The starting design is a 92-residue helical minibinder that lies across the strands of its target, a DUF503 domain-containing protein from Myxococcia. Every structure and binding effect described here is computed; none has been measured.

Target: MVVGVCQISLSLPGVTSLKAKRSIIRKVLDRTANRFNVSVAEVGQQDAHRQATLGFAVVSGDRRHANSMLDSIAAFVEGSADAVVLDRSTELVSMGDVGDWTD

Starting design: SEEAEALKEFLDVLAKVLEALAERAKSSSPISPLAKGFGLELLKLYEELGVEPSEAVRKRAEEVIKRGKGGDVEKWGESLVAQIIRFLRESR

Predicted starting complex, target first:
């Protein structure tokens, strides 16, 4: 079992208020969670109206599939809002023998 | 019951996930807030099931909760726990 963790920093150049930002980010997170088997949250930049930092986590049987899911999620997030991806950071955590299903 | 026994087995897997996240949280900023939320949710799950976590699990959970930064990360951790349980059920 692999847990893939991704952090994406966004620029929101057309956004002029925190209220407008929160509406956009809520919609992006909700749409992403509805489209993919993914755990989502806003994890940073909550006080900025033109920037957001989003966290994503996926669970998969293998590293290649986990990376593929995170790539698809990132593309969906960028396409779902009038946003520019500033930064993307990915970590994959392998659970060694947690995939031993002889039980 | 069968459901309760399955959930107790999943606690052992979730504890292994906590250990892996806690270790990675020391060296990776993307993992730290997730580990905090996961630790919070895992302790909550133990309480709900009426199961005492081992001293090792309690210590690791307390470590990630104390060390982690971020406002409302509990929802992120709750969602990951649910996702792992779903994965384990589909793998059985």
């Amino acid at each position: 079992m692999v847990v893939g963790v991704c952090q994406i920093s966004l620029s929101l150049p057309g956004v002029t208020s925190l209220k407008a930002k929160r509406s956009i980010i809520r919609k992006v997170l909700d749409r992403t969670a509805n489209r993919f088997n993914v755990s989502v949250a806003e994890v940073g930049q909550q006080d900025a109206h033109r920037q957001a930092t989003l966290g994503f986590a996926v669970v998969s049987g293998d590293r290649r599939h986990a990376n593929s899911m995170l790539d698809s999620i990132a593309a969906f997030v960028e396409g779902s809002a009038d946003a520019v991806v500033l930064d993307r950071s990915t970590e994959l955590v392998s659970m060694g023998d947690v995939g031993d299903w002889t039980d | 019951s069968e459901e309760a026994e399955a959930l107790k087995e999943f606690l052992d897997v979730l504890a292994k996930v906590l250990e892996a996240l806690a270790e990675r949280a020391k060296s990776s900023s993307p993992i730290s807030p997730l580990a905090k939320g996961f630790g919070l949710e895992l302790l909550k799950l133990y309480e709900e099931l009426g199961v005492e976590p081992s001293e090792a699990v309690r210590k690791r959970a307390e470590e990630v909760i104390k060390r982690g930064k971020g406002g409302d990360v509990e929802k992120w951790g709750e969602s990951l726990v649910a996702q792992i349980i779903r994965f384990l059920r589909e793998s059985r």

Binder helix 4 supplies much of the interface. Its W76 spreads over a patch including target V5, A41 and A57, its S79 and Q83 hydrogen-bond to target S39, and its L80, I84 and F87 cover target V3, M1 and V59. Binder helix 1 rests on target M95 and sends R24 into a salt bridge with target E91, while I31 and L34 of binder helix 2 meet target V5. Each candidate is made from the best design so far, the incumbent, and compared with it.

The first swap, P30T, replaces a loop proline that only grazes target V5, Q7 and S89. Taken alone, it is predicted to give tighter binding than the starting design. The threonine packs against target V5, S89 and E91 and hydrogen-bonds to S89, while its backbone bonds to target Q7. Proline offers neither a hydroxyl nor a backbone NH, so threonine probably suits these polar strand residues better. This candidate becomes the incumbent.

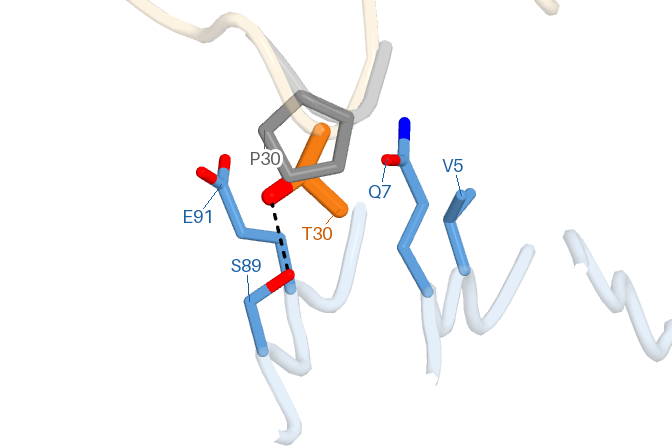
P30T, with the old side chain in gray, the new one in orange, and target V5, Q7, S89 and E91 in blue. These views use one predicted model apiece and draw its polar contacts as dashes; the description keeps to bonds found in a majority of the models.

V13K/I84R/R86S/F87L changes binder residues gathered around target M1, along with the arginine bonded to target N37. If these swaps are introduced, binding is expected to weaken greatly. No reliable pose emerges, so any explanation is a guess, but new charges may sit poorly beside a nonpolar methionine.

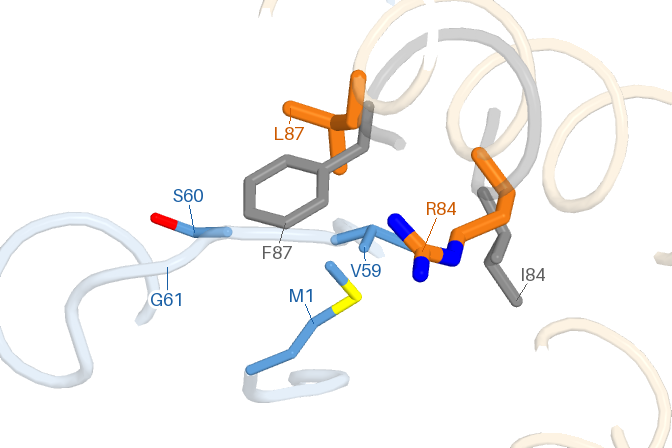
F87L and I84R with target M1, V59, S60 and G61.

L80Q/Q83M/I84P/R86E alters helix 4 where it covers target V3 and M1 and bonds to target S39, A57 and N37. Binding drops sharply, per the model. The candidate has no trustworthy placement. Proline within a helix is a plausible culprit, though its effect cannot be separated from the others.

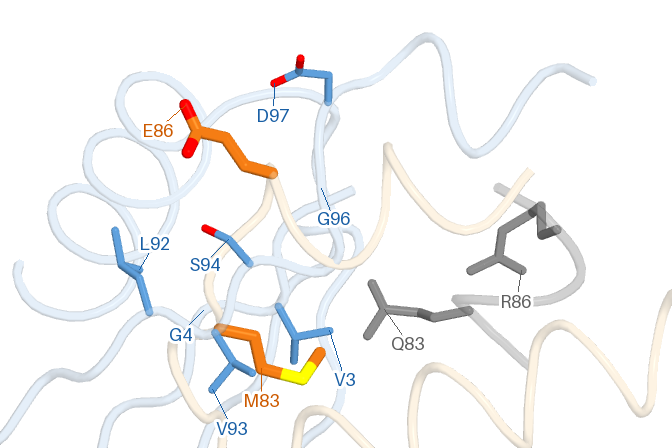
Q83M and R86E, laid onto the incumbent's pose, with target V3, G4, L92, V93 and S94.

V17L/S29N/S79Y/F87M replaces residues touching target M95, Q7, S39 and the patch around V59, respectively. Versus the incumbent, this is predicted to be much the weaker binder. The tyrosine bonds to the backbone of target N37, but hydrogen bonds to target S39 disappear, and the methionine does not reach target S60 or G61. Crowding around S39 may contribute.

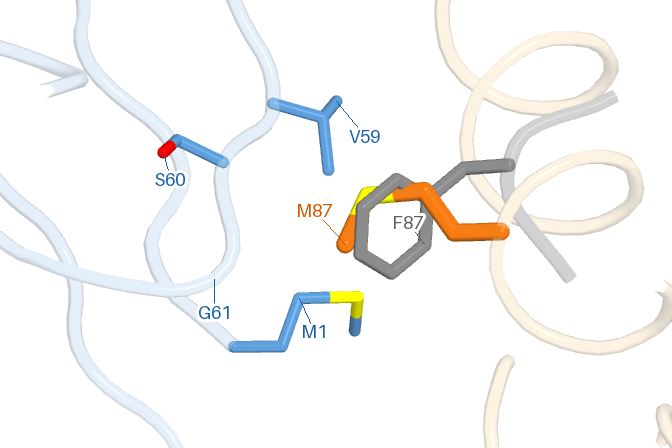
F87M with target M1, V59, S60 and G61.

A20Y/D72N/W76L/F87Y changes an alanine on target M95, an aspartate backbone-paired with target E42, the broadly packed tryptophan, and the phenylalanine near target V59. From what the model says, the set likely enhances binding. Binder Y20 covers target V93 as well as M95, binder N72 bonds to the E42 backbone, and binder Y87 keeps the old ring's contacts. The leucine retains only target A41. Better helix 1 packing may offset that loss, but no swap can claim the credit alone. All four are carried forward.

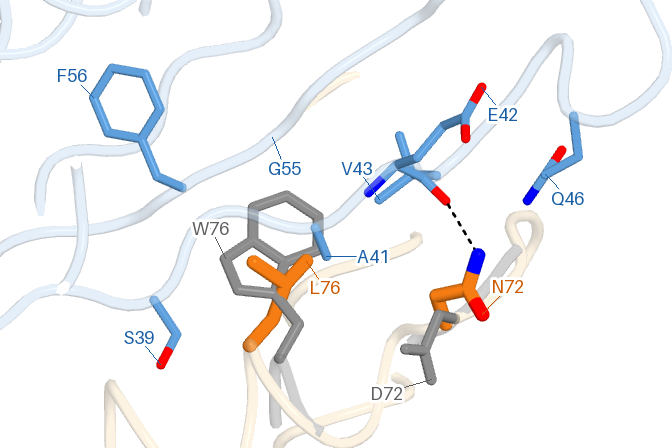
W76L and D72N with target S39, A41, E42, V43 and G55.

Y20G/I31N/S79T/I84Y alters residues resting on target V93 and M95, V5 and E91, S39, and M1, respectively. As modelled, this candidate may well bind far less tightly than the incumbent. The pose shifts, the asparagine finds no lasting partner, and helix 1 lets go of target M95. Removing nonpolar bulk from two helices probably loosens that side of the interface.

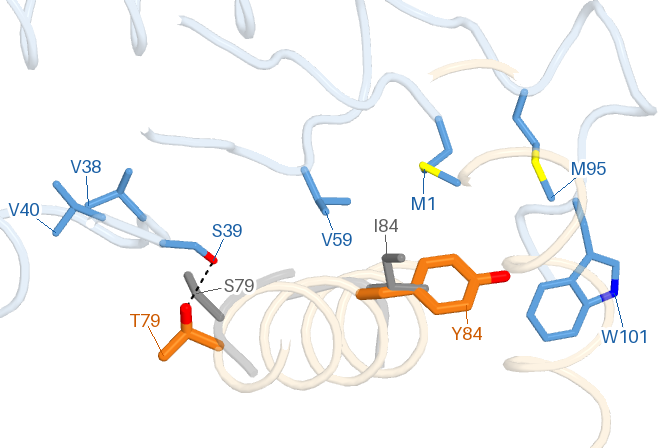
I84Y and S79T with target M1, V38, S39, V40 and V59.

L76Y replaces just the leucine resting on target A41. If it is introduced, binding is expected to weaken greatly. The tyrosine lies against target R26, L29 and D30 instead, and the preceding binder loop loses its bonds to target E42 and V43. Size alone is an unlikely cause, since tryptophan fits here in the starting design. The ring's shape or its hydroxyl may be unsuited to the largely nonpolar patch.

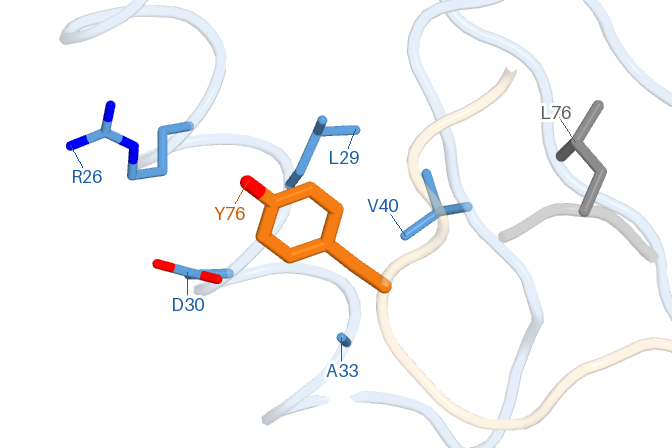
L76Y, with the old binder laid onto the new pose, beside target R26, L29, D30, A33 and V40.

I31K/K75L/L80N/I84V changes the nonpolar residues on target V5, V3 and M1, plus a lysine that skims target S39. Predicted binding falls steeply. The model settles on no clear arrangement, perhaps because lysine and asparagine make poor covers for the target's valines.

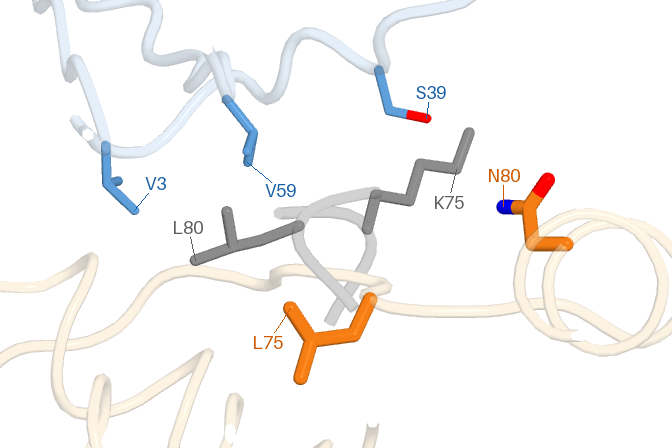
L80N and K75L, laid onto the incumbent's pose, with target V3, S39 and V59.

K16R/R24H/L80R/Y87D replaces residues contacting target V98, L92 and V93, V3, and the M1 and V59 patch, respectively. Versus the incumbent, the model makes this by far the weaker binder. There is no dependable pose to inspect, but burying charges at binder positions 80 and 87 would probably be costly.

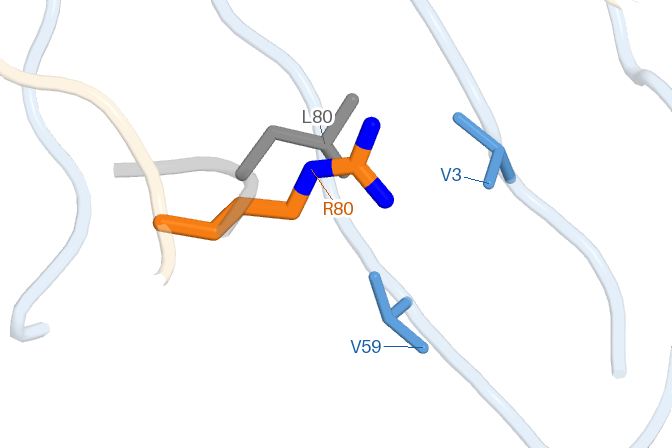
L80R, laid onto the incumbent's pose, with target V3 and V59.

V13A/F38V/L80F/Q83M changes a valine on target V98 and W101, a phenylalanine with no regular target contact, a leucine on target V3, and a glutamine bonded to the backbone of target A57 and V59. From what the model says, these swaps likely enhance binding. Binder F80 spans target V3, S39 and A57, while binder M83 lies along target N37, V38, V58 and V59. The alanine still meets target W101, and the new valine stays off the interface. Broader packing plausibly outweighs the glutamine's lost hydrogen bonds, and the whole set enters the incumbent.

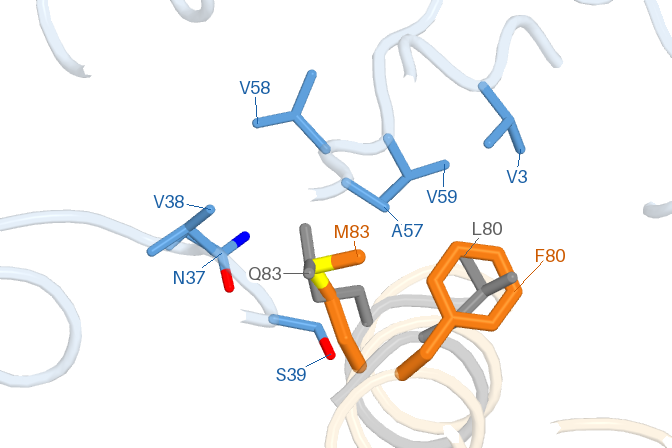
Q83M and L80F with target V3, N37, V38, S39, A57, V58 and V59.

S29E/L76G/F80Y/I84F alters the serine whose backbone bonds to target Q7, and helix 4 residues covering target A41, V3, A57 and M1. Taken together, the swaps are predicted to give far looser binding. No convincing pose remains. Glycine may destabilize the helix while removing packing, and tyrosine may bury an unpaired hydroxyl.

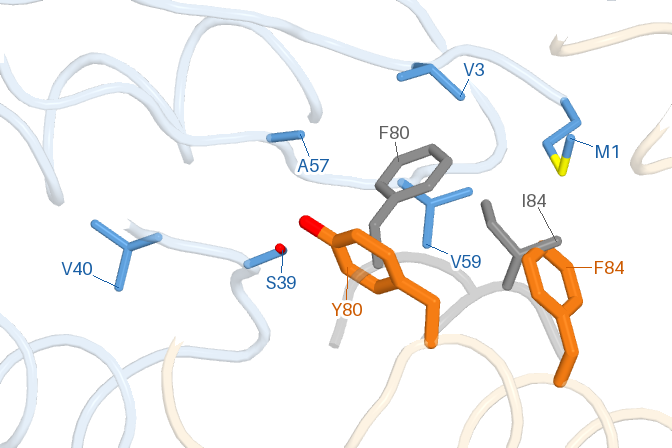
F80Y and I84F, laid onto the incumbent's pose, with target M1, V3, S39, A57 and V59.

G71Q adds a side chain to a loop glycine whose backbone pairs with that of target V43. If it is introduced, binding is expected to stay about the same. The glutamine keeps that pairing, packs against target V43, G44 and Q46, and bonds to the Q46 backbone, while binder A13 loses target W101. The added contacts may only repay the cost of ordering a flexible side chain. The incumbent keeps its glycine.

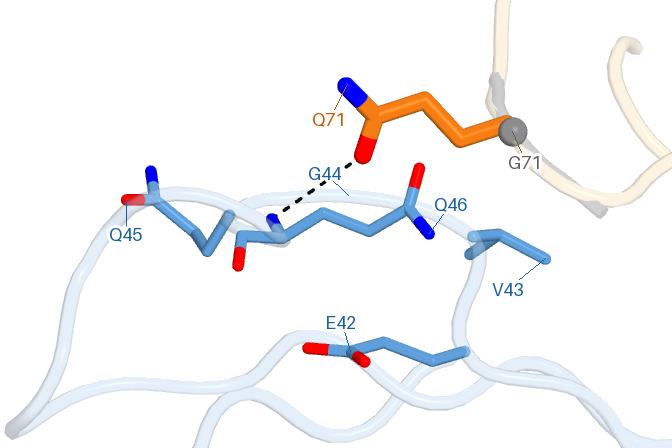
G71Q with target E42, V43, G44, Q45 and Q46.

A13T/T30R/M83F/R92M replaces the alanine on target W101, the threonine among target V5, Q7 and S89, the methionine reaching target V59, and a terminal arginine brushing target D103. Binding drops sharply, per the model. Binder R30 gains a salt bridge to target E91 but leaves target V5, and the phenylalanine misses target V58 and V59. The new charge pair apparently cannot make up for lost nonpolar packing.

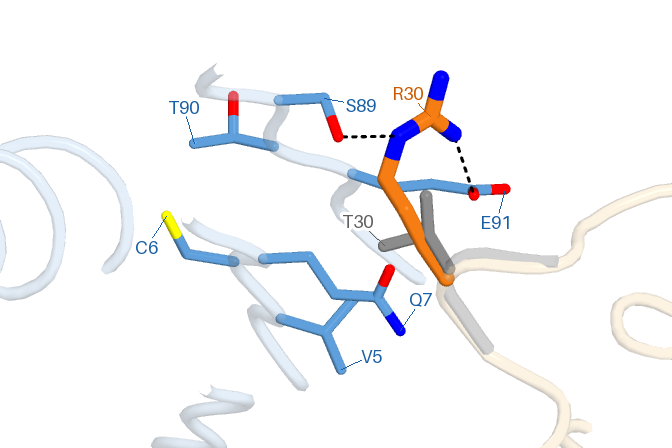
T30R with target V5, C6, Q7, S89, T90 and E91.

V17T/G71Q/Y87E/L88D changes the valine on target M95, the glycine paired with target V43, the tyrosine over target M1, V59 and S60, and a leucine off the interface. Versus the incumbent, this is predicted to be much the weaker binder. The glutamate bonds to target N37 and abandons the ring's patch. Since G71Q alone is about neutral, the damage probably comes from the other swaps, each of which adds polarity.

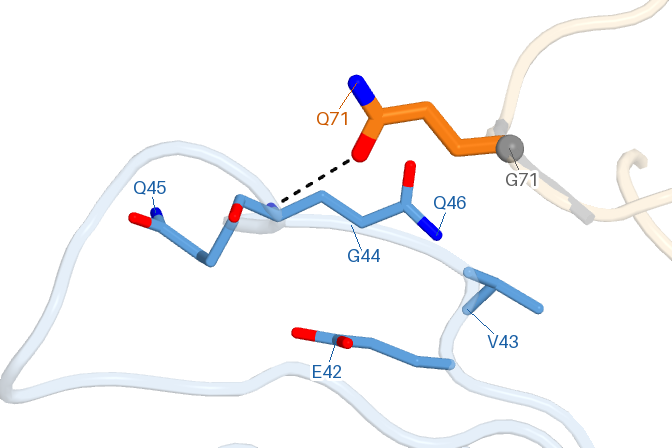
G71Q with target residues E42 through Q46.

V17W/I31F/M83I/R92Y alters residues on target M95, V5 and E91, and the N37 and V59 region, plus the terminal arginine. From what the model says, the set likely diminishes binding greatly. The tryptophan adds target V3 and the phenylalanine adds target V93, yet binder R24 loses its bond to target L92, and binder F80 its bond to target S39. The larger rings may prop the surfaces apart.

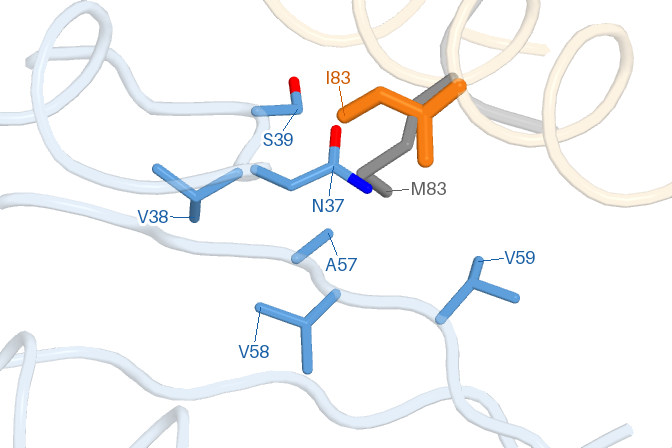
M83I with target N37, V38, S39, A57, V58 and V59.

S29E/L76M/S79A/M83R replaces the serines bonded to target Q7 and S39, the leucine along target S39 to A41, and the methionine reaching target V58 and V59. As modelled, this candidate may well bind less tightly than the incumbent. The arginine bonds to target N37 and V38 but leaves V58 and V59, while the alanine hardly reaches target S39. The new polar contacts probably fall short of replacing the old ones.

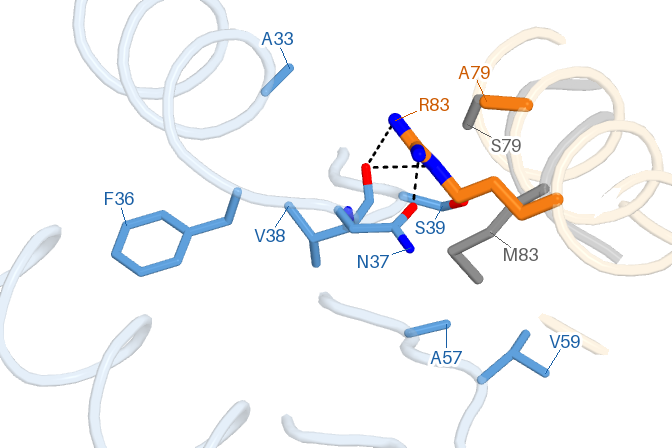
M83R and S79A with target N37, V38, S39, A57 and V59.

F80I exchanges the ring spanning target V3, S39 and A57 for a branched side chain. If it is introduced, binding is expected to hold about steady. The isoleucine still packs against S39 and A57 but loses V3, while binder Y20 picks up target D97. This suggests that position 80 needs nonpolar bulk more than it needs a ring. The incumbent keeps F80.

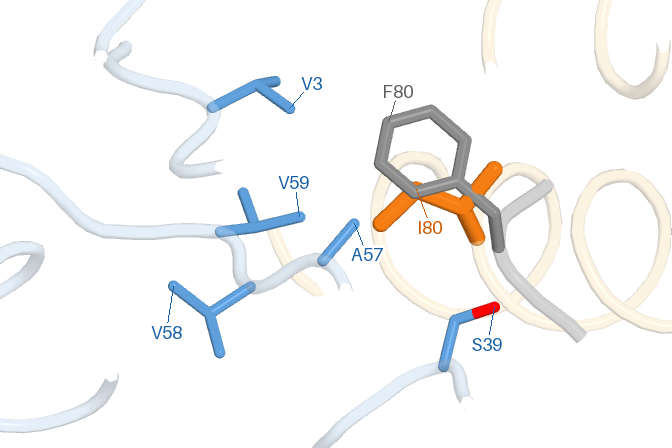
F80I with target V3, S39, A57, V58 and V59.

R24V/I31A/L76A/I84R changes the arginine paired with target E91 and the nonpolar residues on target V5, A41, M1 and V59. Computed binding falls steeply. The binder cannot be placed with confidence, plausibly because anchors on three helices are disturbed at once.

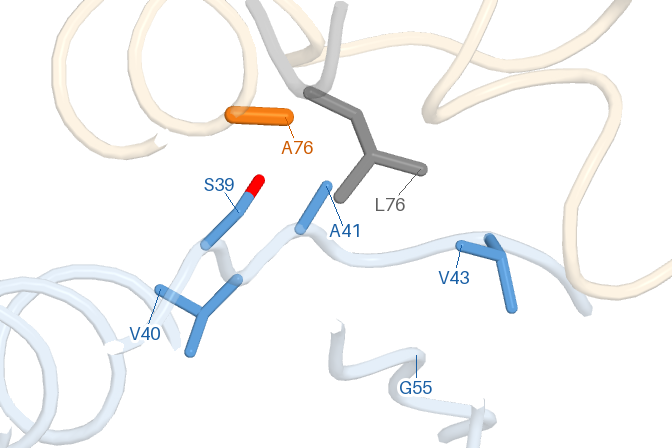
L76A with target S39, V40, A41, V43 and G55.

V17I/I31Q/Y87S/R92Y alters residues on target M95, V5 and E91, and the M1 and V59 patch, plus the terminal arginine. Versus the incumbent, the model makes this much the weaker binder. The glutamine bonds to target E91 but gives up V5, and the serine scarcely reaches target V59. Lost nonpolar cover is again the likely reason.

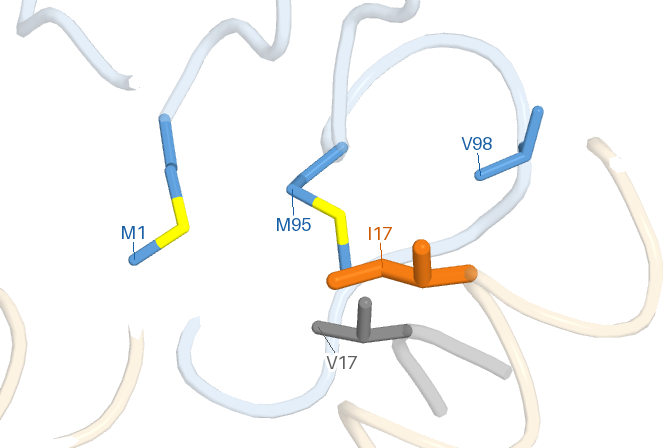
V17I with target M1, M95 and V98.

The best design overall carries V13A/A20Y/P30T/F38V/D72N/W76L/L80F/Q83M/F87Y. It is predicted to bind far better than the starting design, with a confidently modelled interface.

Final design: SEEAEALKEFLDALAKVLEYLAERAKSSSTISPLAKGVGLELLKLYEELGVEPSEAVRKRAEEVIKRGKGGNVEKLGESFVAMIIRYLRESR

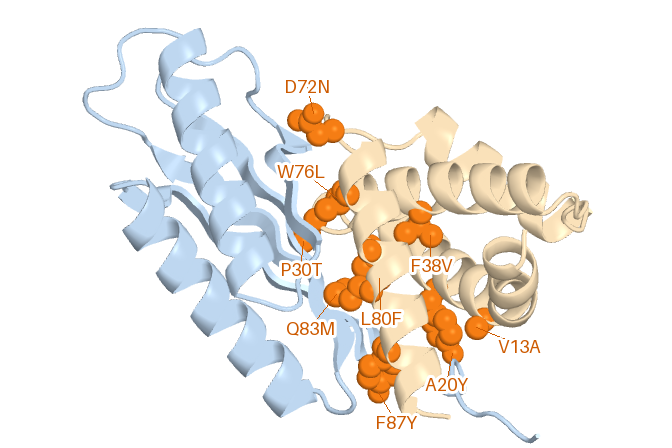
The whole final complex, with the target in pale blue, the binder in pale orange, and side chains that differ from the start as orange spheres.

The predictions favor a binder that covers the target's nonpolar strand surface and hydrogen-bonds around its edges. On binder helix 4, that means leucine at 76 over target A41, phenylalanine or isoleucine at 80 over target A57, methionine at 83 reaching target V59, and isoleucine at 84 with an aromatic ring at 87 over target M1 and V59. On the binder's other helices, I31 and L34 cover target V5, while V17, Y20 and L21 surround target M95. Most of these preferences are inferred from grouped swaps.

The favored polar contacts join binder R24 to target E91 and L92, binder S79 to target S39, and binder G71 and N72 to the backbone of target V43 and E42. Threonine at binder position 30, bonding to target Q7 and S89, is the only predicted gain traced to a single swap.

The predictions disfavor tyrosine at binder position 76. Less directly, they argue against charged or small polar residues at 31, 80, 84 and 87, proline or glycine in the contact helices, and added bulk that displaces existing hydrogen bonds.